# Fitting a minibinder to dihydrofolate reductase

A proline, followed by an asparagine, sits in a loop of a Bacillota dihydrofolate reductase, facing the helices of a 69-residue minibinder. Every structure here is modeled, and every effect on binding is an estimate that no experiment has tested.

The target sequence is MKLTLIVATDKNFGIGINGDMLFYIGDDLKRFKELTMDNIVIMGRRTFEALPNSKELPNRTNIVLSRNKLDLKEGISVSSIDELEDKLGEINPNKEKEEFLIGGGNLVNTLWNYIDKALITIVNKGYEEVDTHIPNLFNDENFEVVSESEEFFDDKNQLKYKFYEFKRRV

The binder starts as LLGRPPTPAERREALMYIVYVGGDDHSPEAVAALAEELRAEGDDTPRARTLIATIEVMARELEAERARQ

In silico complex, binder last:
Amino acid sequence: MKLTLIVATDKNFGIGINGDMLFYIGDDLKRFKELTMDNIVIMGRRTFEALPNSKELPNRTNIVLSRNKLDLKEGISVSSIDELEDKLGEINPNKEKEEFLIGGGNLVNTLWNYIDKALITIVNKGYEEVDTHIPNLFNDENFEVVSESEEFFDDKNQLKYKFYEFKRRV
Amino acid sequence: LLGRPPTPAERREALMYIVYVGGDDHSPEAVAALAEELRAEGDDTPRARTLIATIEVMARELEAERARQ
Repeated sequence: MKLTLIVATDKNFGIGINGDMLFYIGDDLKRFKELTMDNIVIMGRRTFEALPNSKELPNRTNIVLSRNKLDLKEGISVSSIDELEDKLGEINPNKEKEEFLIGGGNLVNTLWNYIDKALITIVNKGYEEVDTHIPNLFNDENFEVVSESEEFFDDKNQLKYKFYEFKRRV
Repeated sequence: LLGRPPTPAERREALMYIVYVGGDDHSPEAVAALAEELRAEGDDTPRARTLIATIEVMARELEAERARQ
């Protein structure tokens, strides 16, 4: 099982505060949609419930990992890592679709060793009350930066940000 | 209507809905239509009502921005 992590973080790899995202950037949301469209997205229960109006993401295969099975309209509810791996093998046997891990922090940390690639949006700001982090990929010797975008500016939030791609070393 | 401006959190949820659930057309008309489609689903929870109203505000803001250009 080789997963692509896709998340947005502050400069300290913080991803959330009190169950909410730290920020929102329209162009980052569009990038997320474009990258994940027609692929598989994997998330925890809390992340699913935080989706707008608790709706499954359209035009993507939604997989929600939760101890207690969820009653999903079109999505797939799994209750363990073994069930997740079996389900991915069933629905994506030839790995033609990309398998995105989108959060939350507990699930990202639980599945860390399965992450082969990370697409990270980093804002150039530290948030003080962050309660959820992922490991710092710049300091992880198992990963290398393979792409770094130019710096962008989001007028609405007054935030500078970059897109990074990390790849697990062989 | 909300009777007040949407909060930053409400705008975040509405923007995510517009981008994630809506199509690629983010014109004021398309955004307003998205609110109508959500209303037609009949979800009368406070969360759904607030989301619909916030999308409607954002559609009007987009229309005003276009008129200034």

The binder's first helix lies against that proline, Pro52, and the target's Leu29 and Phe32, while its second and third helices reach the target's loop around Asn53. Each design changes the working design, meaning the best binder so far. Changed residues always belong to the binder, and the partners they contact belong to the target.

## The face of helix 1

Tyr20 in helix 1 packs against the target's Leu29, Phe32 and Leu57, while Ile55 in helix 3 has no steady contact. What is the verdict on Y20W/I55L? Beneficial, by prediction, and this becomes the working design. Trp20 keeps those partners, adds Leu51 and hydrogen bonds to the backbone of Leu29, while its own backbone bonds to Arg60. Leu55 stays out of contact, so the larger ring is the likelier cause, though neither change is tested alone.

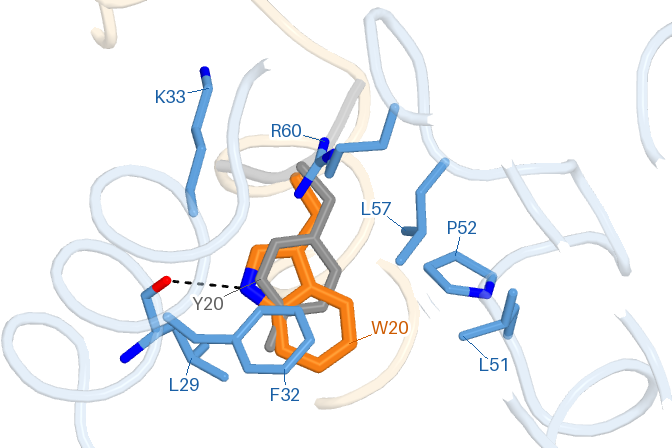
Y20W is shown with the old side chain in gray, the new one in orange and target residues, including Leu29, Phe32 and Leu57, in blue. These views use one predicted model apiece and draw its polar contacts as dashes; the text follows the consensus of the predictions, so the two can differ.

Glu13 in helix 1 rests on Pro52 and hydrogen bonds to the backbone of Asn53, and Asp24, in the following loop, forms a salt bridge with Lys33. Is E13R/D24V harmful or helpful? Very harmful, the model suggests. Arg13 keeps only the packing, and Val24 has no steady partner. The binder's Tyr17 also loses Lys55, and its Asp43 loses Asn53. Trading two acids for a base and a hydrophobe probably suits this lysine-rich surface poorly.

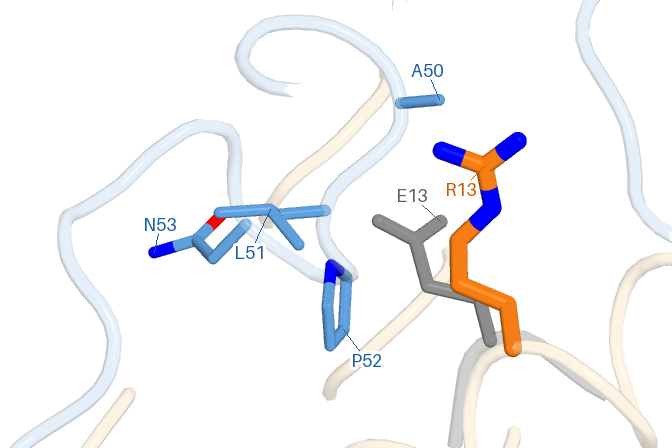
E13R is shown near the target's Pro52 and Asn53.

In helix 1, Met16 lies against the target's Met21, Tyr24, Leu29 and Pro52, and Val19 packs on Leu29 and Lys30, its backbone bonding to Lys33. Would you agree that M16D/V19Y binds better? It is predicted to bind far worse, and no reliable bound arrangement emerges. A charge among nonpolar groups could be costly, as could a bulky ring in a valine's space.

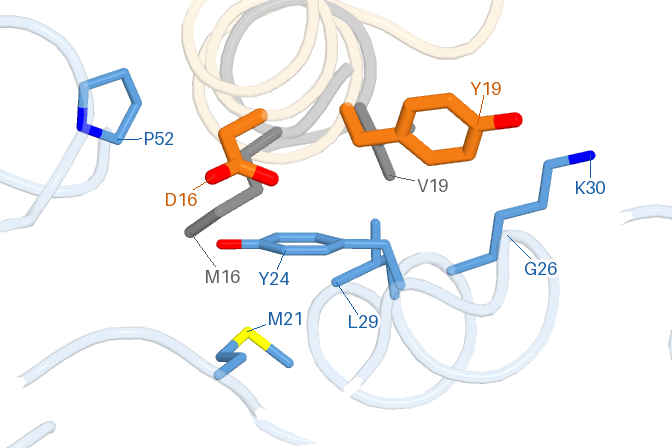
M16D/V19Y is shown with the target's Tyr24, Leu29, Lys30 and Pro52.

Pro8, early in helix 1, has no lasting contact, and Val21, at the far end, only grazes Lys55 and Pro58. Does P8E/V21F retain, exceed or fall short of the working design's binding? It exceeds it in the model, and both changes are carried forward. Phe21 spreads over the target's Pro52, Lys55, Glu56, Leu57 and Pro58, while Glu8 finds no partner. Covering this loop plausibly outweighs the contacts that lapse: the binder's Met16 with Met21, Tyr17's packing on Lys55 and Trp20's bond to Arg60.

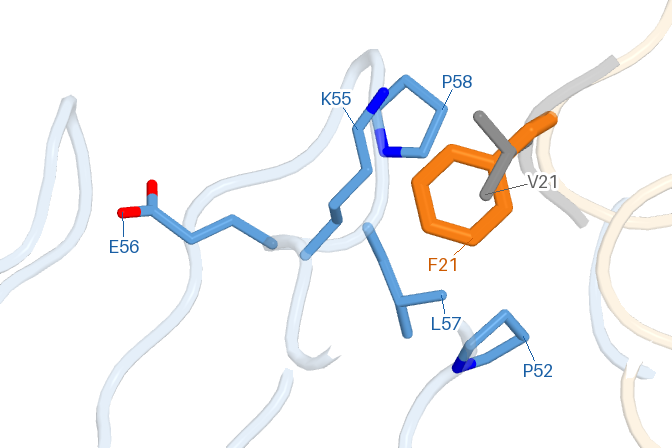
V21F is shown beside the target's Pro52 and the stretch from Lys55 to Pro58.

## The polar edges and their neighbors

Glu41 in helix 2 forms a salt bridge with Lys55, and Asp43, in the next loop, hydrogen bonds to Asn53. How would you judge E41Y/D43F? Strongly detrimental, as computed. Tyr41 merely brushes Lys73, and Phe43 leans on Asn53 without bonding. Aromatic bulk seems a poor substitute for these polar pairings.

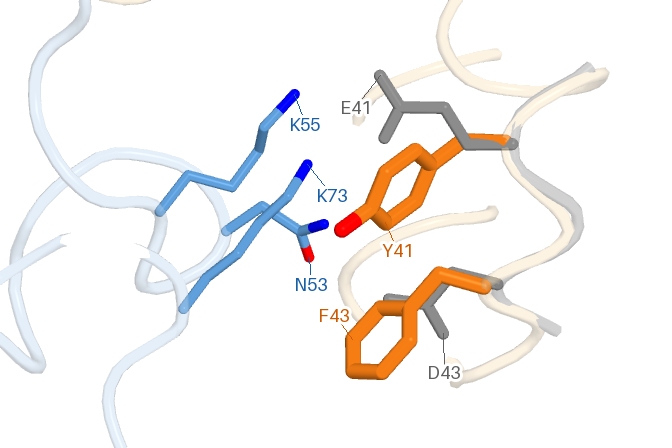
E41Y/D43F is shown with the target's Asn53, Lys55 and Lys73.

Met16 now packs on the target's Tyr24 and Pro52, and Gln69, at the binder's tail, has no steady contact. Does M16Q/Q69R help or hurt? Neither, by prediction, so the working design stands. Gln16 holds both partners and adds Leu29, and Arg69 stays free. An uncharged, flexible chain of similar length can apparently stand in for methionine.

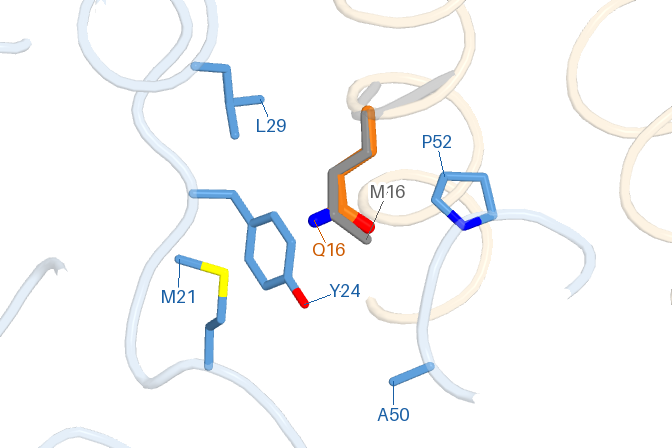
M16Q is shown among the target's Tyr24, Leu29 and Pro52.

In the loop after helix 1, Gly22 bonds to Lys33 through its backbone, and Asp24 now only skims that lysine. Is it fair to call G22D/D24Q a better binder? No, its predicted binding is worse. Asp22 preserves the bond, Gln24 has no stable contact, and the binder's Tyr17 regains its packing on Lys55. The contacts explain little, but the loop may need glycine's freedom to turn.

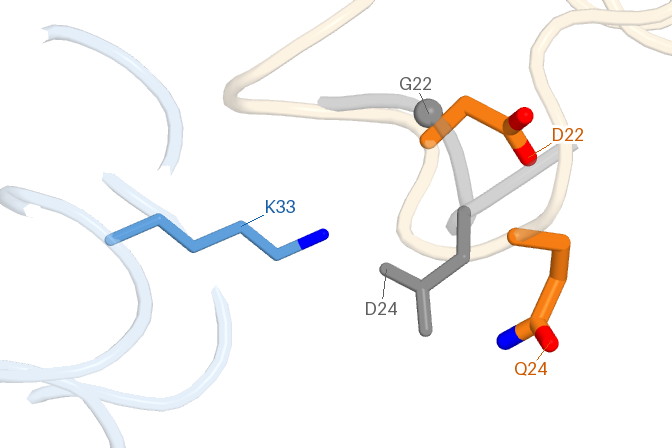
G22D/D24Q is shown beside the target's Lys33.

Gly23, in the same loop, hardly reaches Lys33, and Glu41 pairs with Lys55. Does G23Y/E41D match, beat or trail the working design? It trails in the prediction. Asp41 keeps the salt bridge, and Tyr23 finds no steady partner. The binder's Asp24 gains a salt bridge to Lys33 as Gly22 loses its bond there, hinting at an unfavorable shift of the loop.

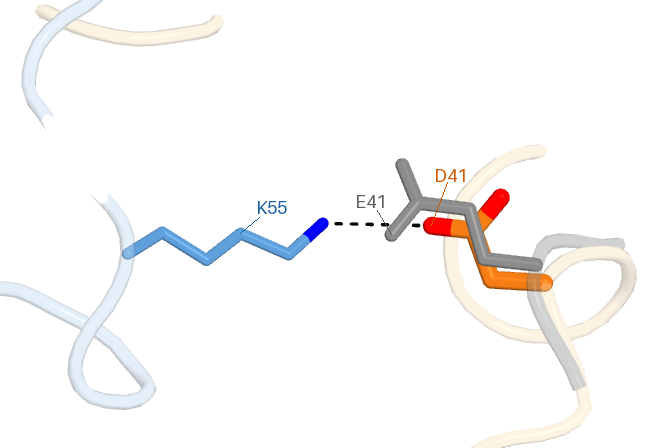
E41D is shown with the target's Lys55.

Arg47 in helix 3 hydrogen bonds to Ser54 and the backbones of the target's Glu49 and Leu51, and packs on Asn53. Gly22 has its backbone bond to Lys33. What is your verdict on G22L/R47S? Severely detrimental in the model, which cannot place the binder with confidence. Serine is probably too short to span arginine's partners, though the lost glycine may contribute.

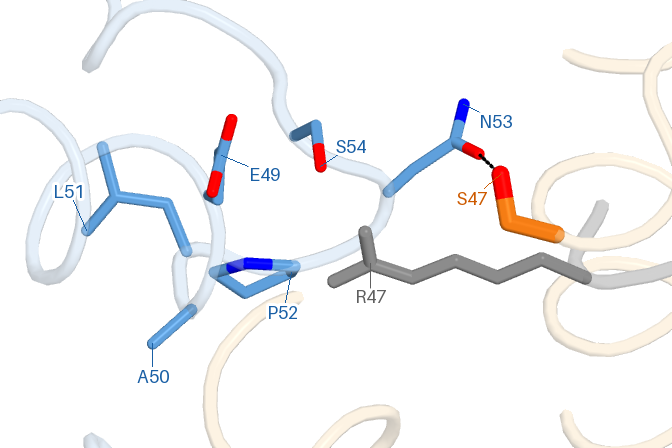
R47S is shown with the target's Glu49, Leu51, Asn53 and Ser54.

## Around the target's Leu29 and Asn53

Leu15 in helix 1 packs on Leu29, and Gly22 bonds to Lys33. Is L15W/G22D helpful or harmful? Harmful, the computation suggests. Trp15 only grazes Gly26 and Leu29, Asp22 keeps the backbone bond, and the binder's Leu51 settles against Asn53. The ring seems to fit less snugly than leucine, but G22D has already appeared in another weaker design.

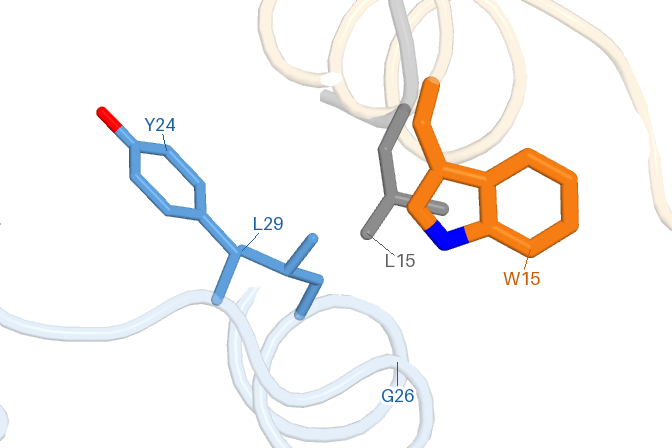
L15W is shown near the target's Tyr24, Gly26 and Leu29.

Asp43 bonds to Asn53, and Arg47 ties helix 3 to the same target loop. Would you accept that D43Y/R47N improves binding? It is expected to bind far worse. Tyr43 just brushes Asn53 and Lys55, and Asn47 makes no steady contact. The binder's Trp20 picks up packing on the target's Leu51, evidently too little to offset the lost hydrogen bonds.

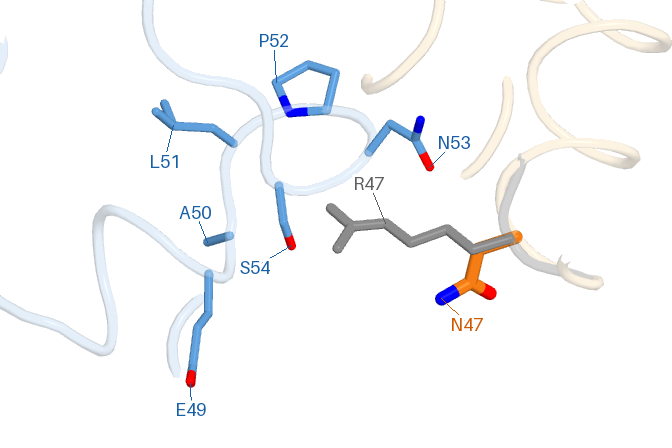
R47N is shown facing the target's loop from Glu49 to Ser54.

Arg12 in helix 1 forms a salt bridge with the target's Asp20 and packs on Tyr24, while Met16 touches Tyr24 and Pro52. Does R12K/M16W keep, surpass or fall below the working design's binding? It falls below, as modeled. Lys12 retains only the packing, while Trp16 reaches the target's Met21, Tyr24, Leu29, Ala50, Leu51 and Pro52. That broader contact may come with crowding, or the missing salt bridge may be responsible.

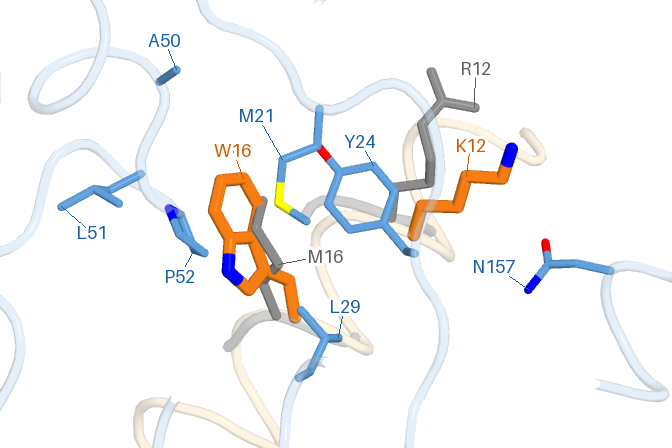
R12K/M16W is shown with the target's Met21, Tyr24, Leu29 and Pro52.

Gly22 bonds to Lys33, and Ala48 in helix 3 lightly touches Asn53. What is the verdict on G22E/A48Q? Strongly detrimental, by prediction. Glu22 loses the bond, Gln48 gets no better hold than alanine, and the binder's Asp43 lets go of Asn53. Both polar edges appear to loosen.

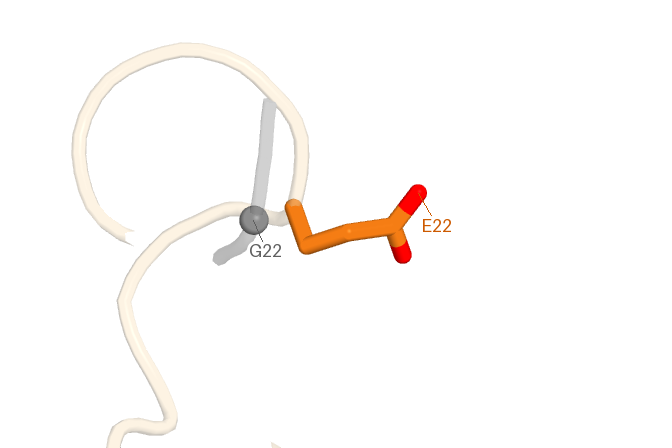
G22E is shown with no target residue close enough to be drawn.

Gly22 and Arg47 supply hydrogen bonds to Lys33 and to the Asn53 loop, respectively. Does G22P/R47P hurt or help? It hurts badly in the model. Pro22 keeps its backbone bond, but Pro47 scarcely meets Asn53, and the bonds from the binder's Tyr17 to Lys55 and Asp43 to Asn53 disappear. Proline offers no hydrogen bond donor and may also distort helix 3.

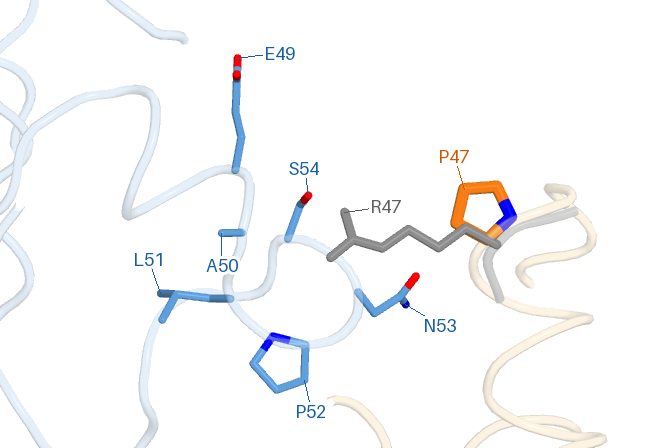
R47P is shown with the target's Glu49, Leu51, Asn53 and Ser54.

Leu15 rests on Leu29, and Ala48 sits just within reach of Asn53. Would you agree that L15W/A48N is the better binder? Its computed binding is far worse. Trp15 again only skims Gly26 and Leu29. Asn48 bonds to Asn53 and packs against it, and the binder's Leu51 packs there too, but Asp43 loses its bond. The new hydrogen bond may simply displace an old one while packing on Leu29 suffers.

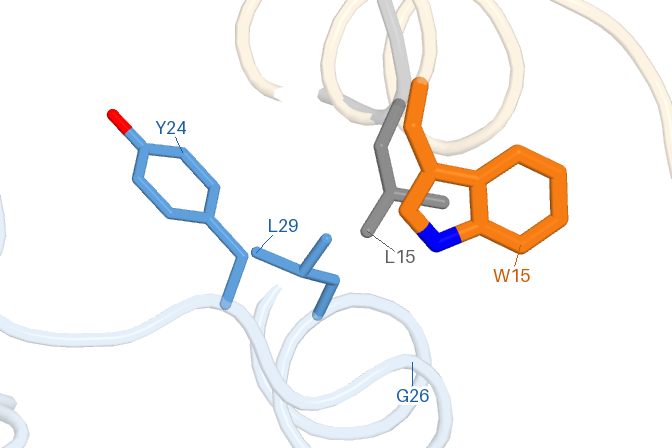
L15W is shown beside the target's Gly26 and Leu29.

With Leu15 on Leu29 and Arg47 bonded along the Asn53 loop, does L15E/R47W retain, exceed or fall short of the current binding? It falls far short, by prediction. Glu15 trades its packing for a salt bridge to Lys156, Trp47 hardly touches Asn53, and the binder's Leu51 moves against that asparagine. Size alone seems unable to replace arginine's reach and hydrogen bond donors.

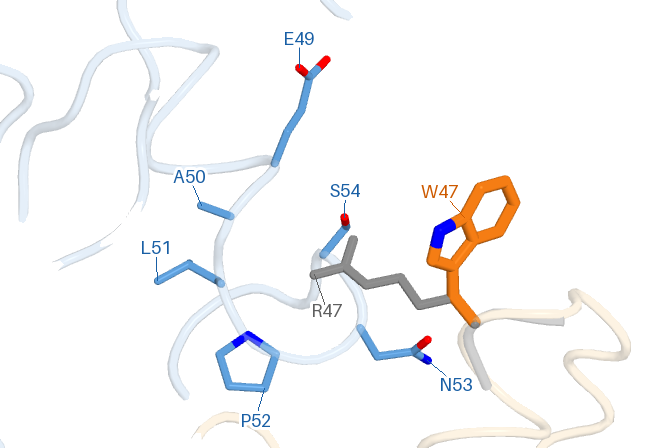
R47W is shown near the target's Glu49, Leu51, Asn53 and Ser54.

## Helix 1 and its flanking contacts

Trp20 packs on Leu29, Phe32 and Leu57 and bonds to the Leu29 backbone, while Phe21 covers Pro52 and Lys55 through Pro58. How would you judge W20Y/F21N? Detrimental, as modeled. Tyr20 keeps the packing and adds Pro52 but lacks the hydrogen bond, and Asn21 only brushes Lys55 and Pro58. This supports the inference that the two rings contributed to the earlier gains, without separating them.

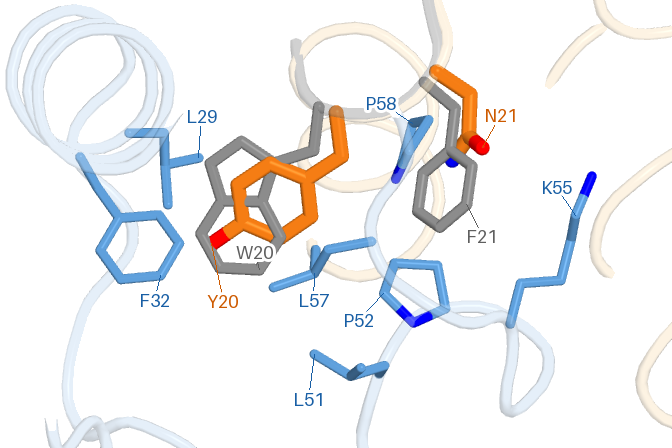
W20Y/F21N is shown with the target's Leu29, Phe32, Pro52, Lys55, Leu57 and Pro58.

Met16 lies on Tyr24 and Pro52, and Arg47 bonds to Ser54 and the nearby target backbone. Is M16N/R47E harmful or helpful? Very harmful, the prediction indicates, with no dependable complex emerging. Glutamate cannot donate hydrogen bonds to backbone carbonyls, and asparagine may be too short to pack as methionine and glutamine do.

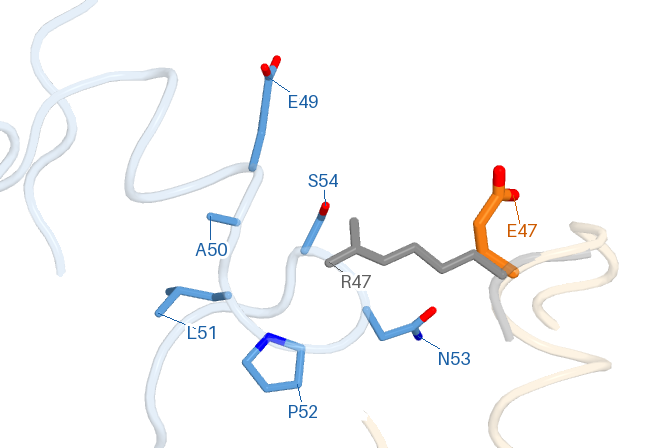
R47E is shown with the target's loop from Glu49 to Ser54.

Arg12 pairs with the target's Asp20 and packs on its Tyr24, while the binder's Asp24 lightly touches Lys33. Is it fair to say R12V/D24W binds better? No, predicted binding is about equal, and the working design stays. Val12 keeps only the packing, and Trp24 lies against Lys33 and Glu34. Either the salt bridge matters little or the new packing makes up for it.

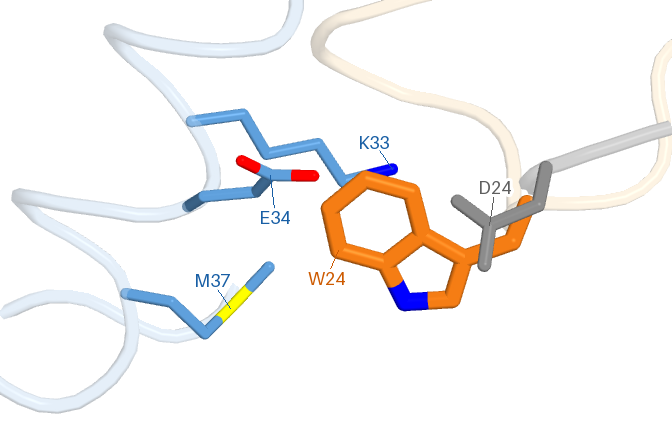
D24W is shown beside the target's Lys33, Glu34 and Met37.

## What this target wants

The best design overall carries P8E/Y20W/V21F/I55L. It is predicted to bind far better than the start, with a confidently modeled interface.

Its sequence is LLGRPPTEAERREALMYIVWFGGDDHSPEAVAALAEELRAEGDDTPRARTLIATLEVMARELEAERARQ

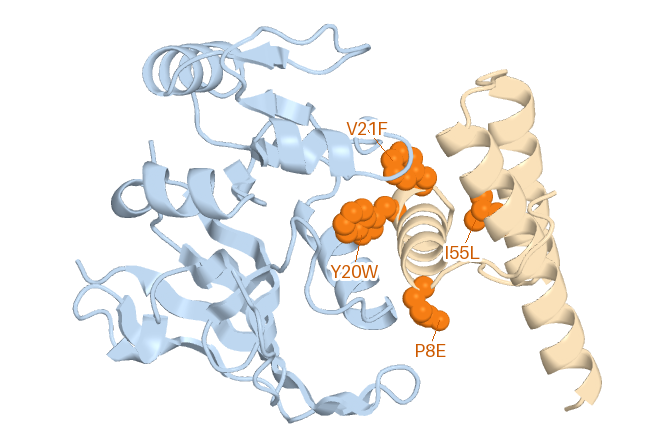
The final complex is shown with the target in pale blue, the binder in pale orange and the side chains that differ from the start as orange spheres.

The predictions favor two aromatic residues at the end of the binder's first helix: Trp20 against the target's Leu29, Phe32 and Leu57, and Phe21 across the loop from Pro52 to Pro58. Beside them, they favor modest nonpolar side chains such as Leu15 and Val19, and a flexible, uncharged methionine or glutamine at position 16. The binder's Glu13 and Tyr17 combine packing on Pro52 with hydrogen bonds to Asn53 and Lys55.

At the edge, the models prefer Arg47 bonded along the target's loop, an acid at position 41 facing Lys55, and Asp43 facing Asn53. Every design that replaces the binder's Arg47 or Gly22 fares worse, although each also carries a second change. Positions 12 and 24 look more negotiable, at least when changed together.

The predictions argue against aromatics in place of the acids at 41 and 43, tryptophan at 15 or 16, short polar residues at 16, longer side chains at 48, and replacing the loop glycines. They favor adding nonpolar contact where there is room, while preserving the hydrogen bonds around the target's Asn53.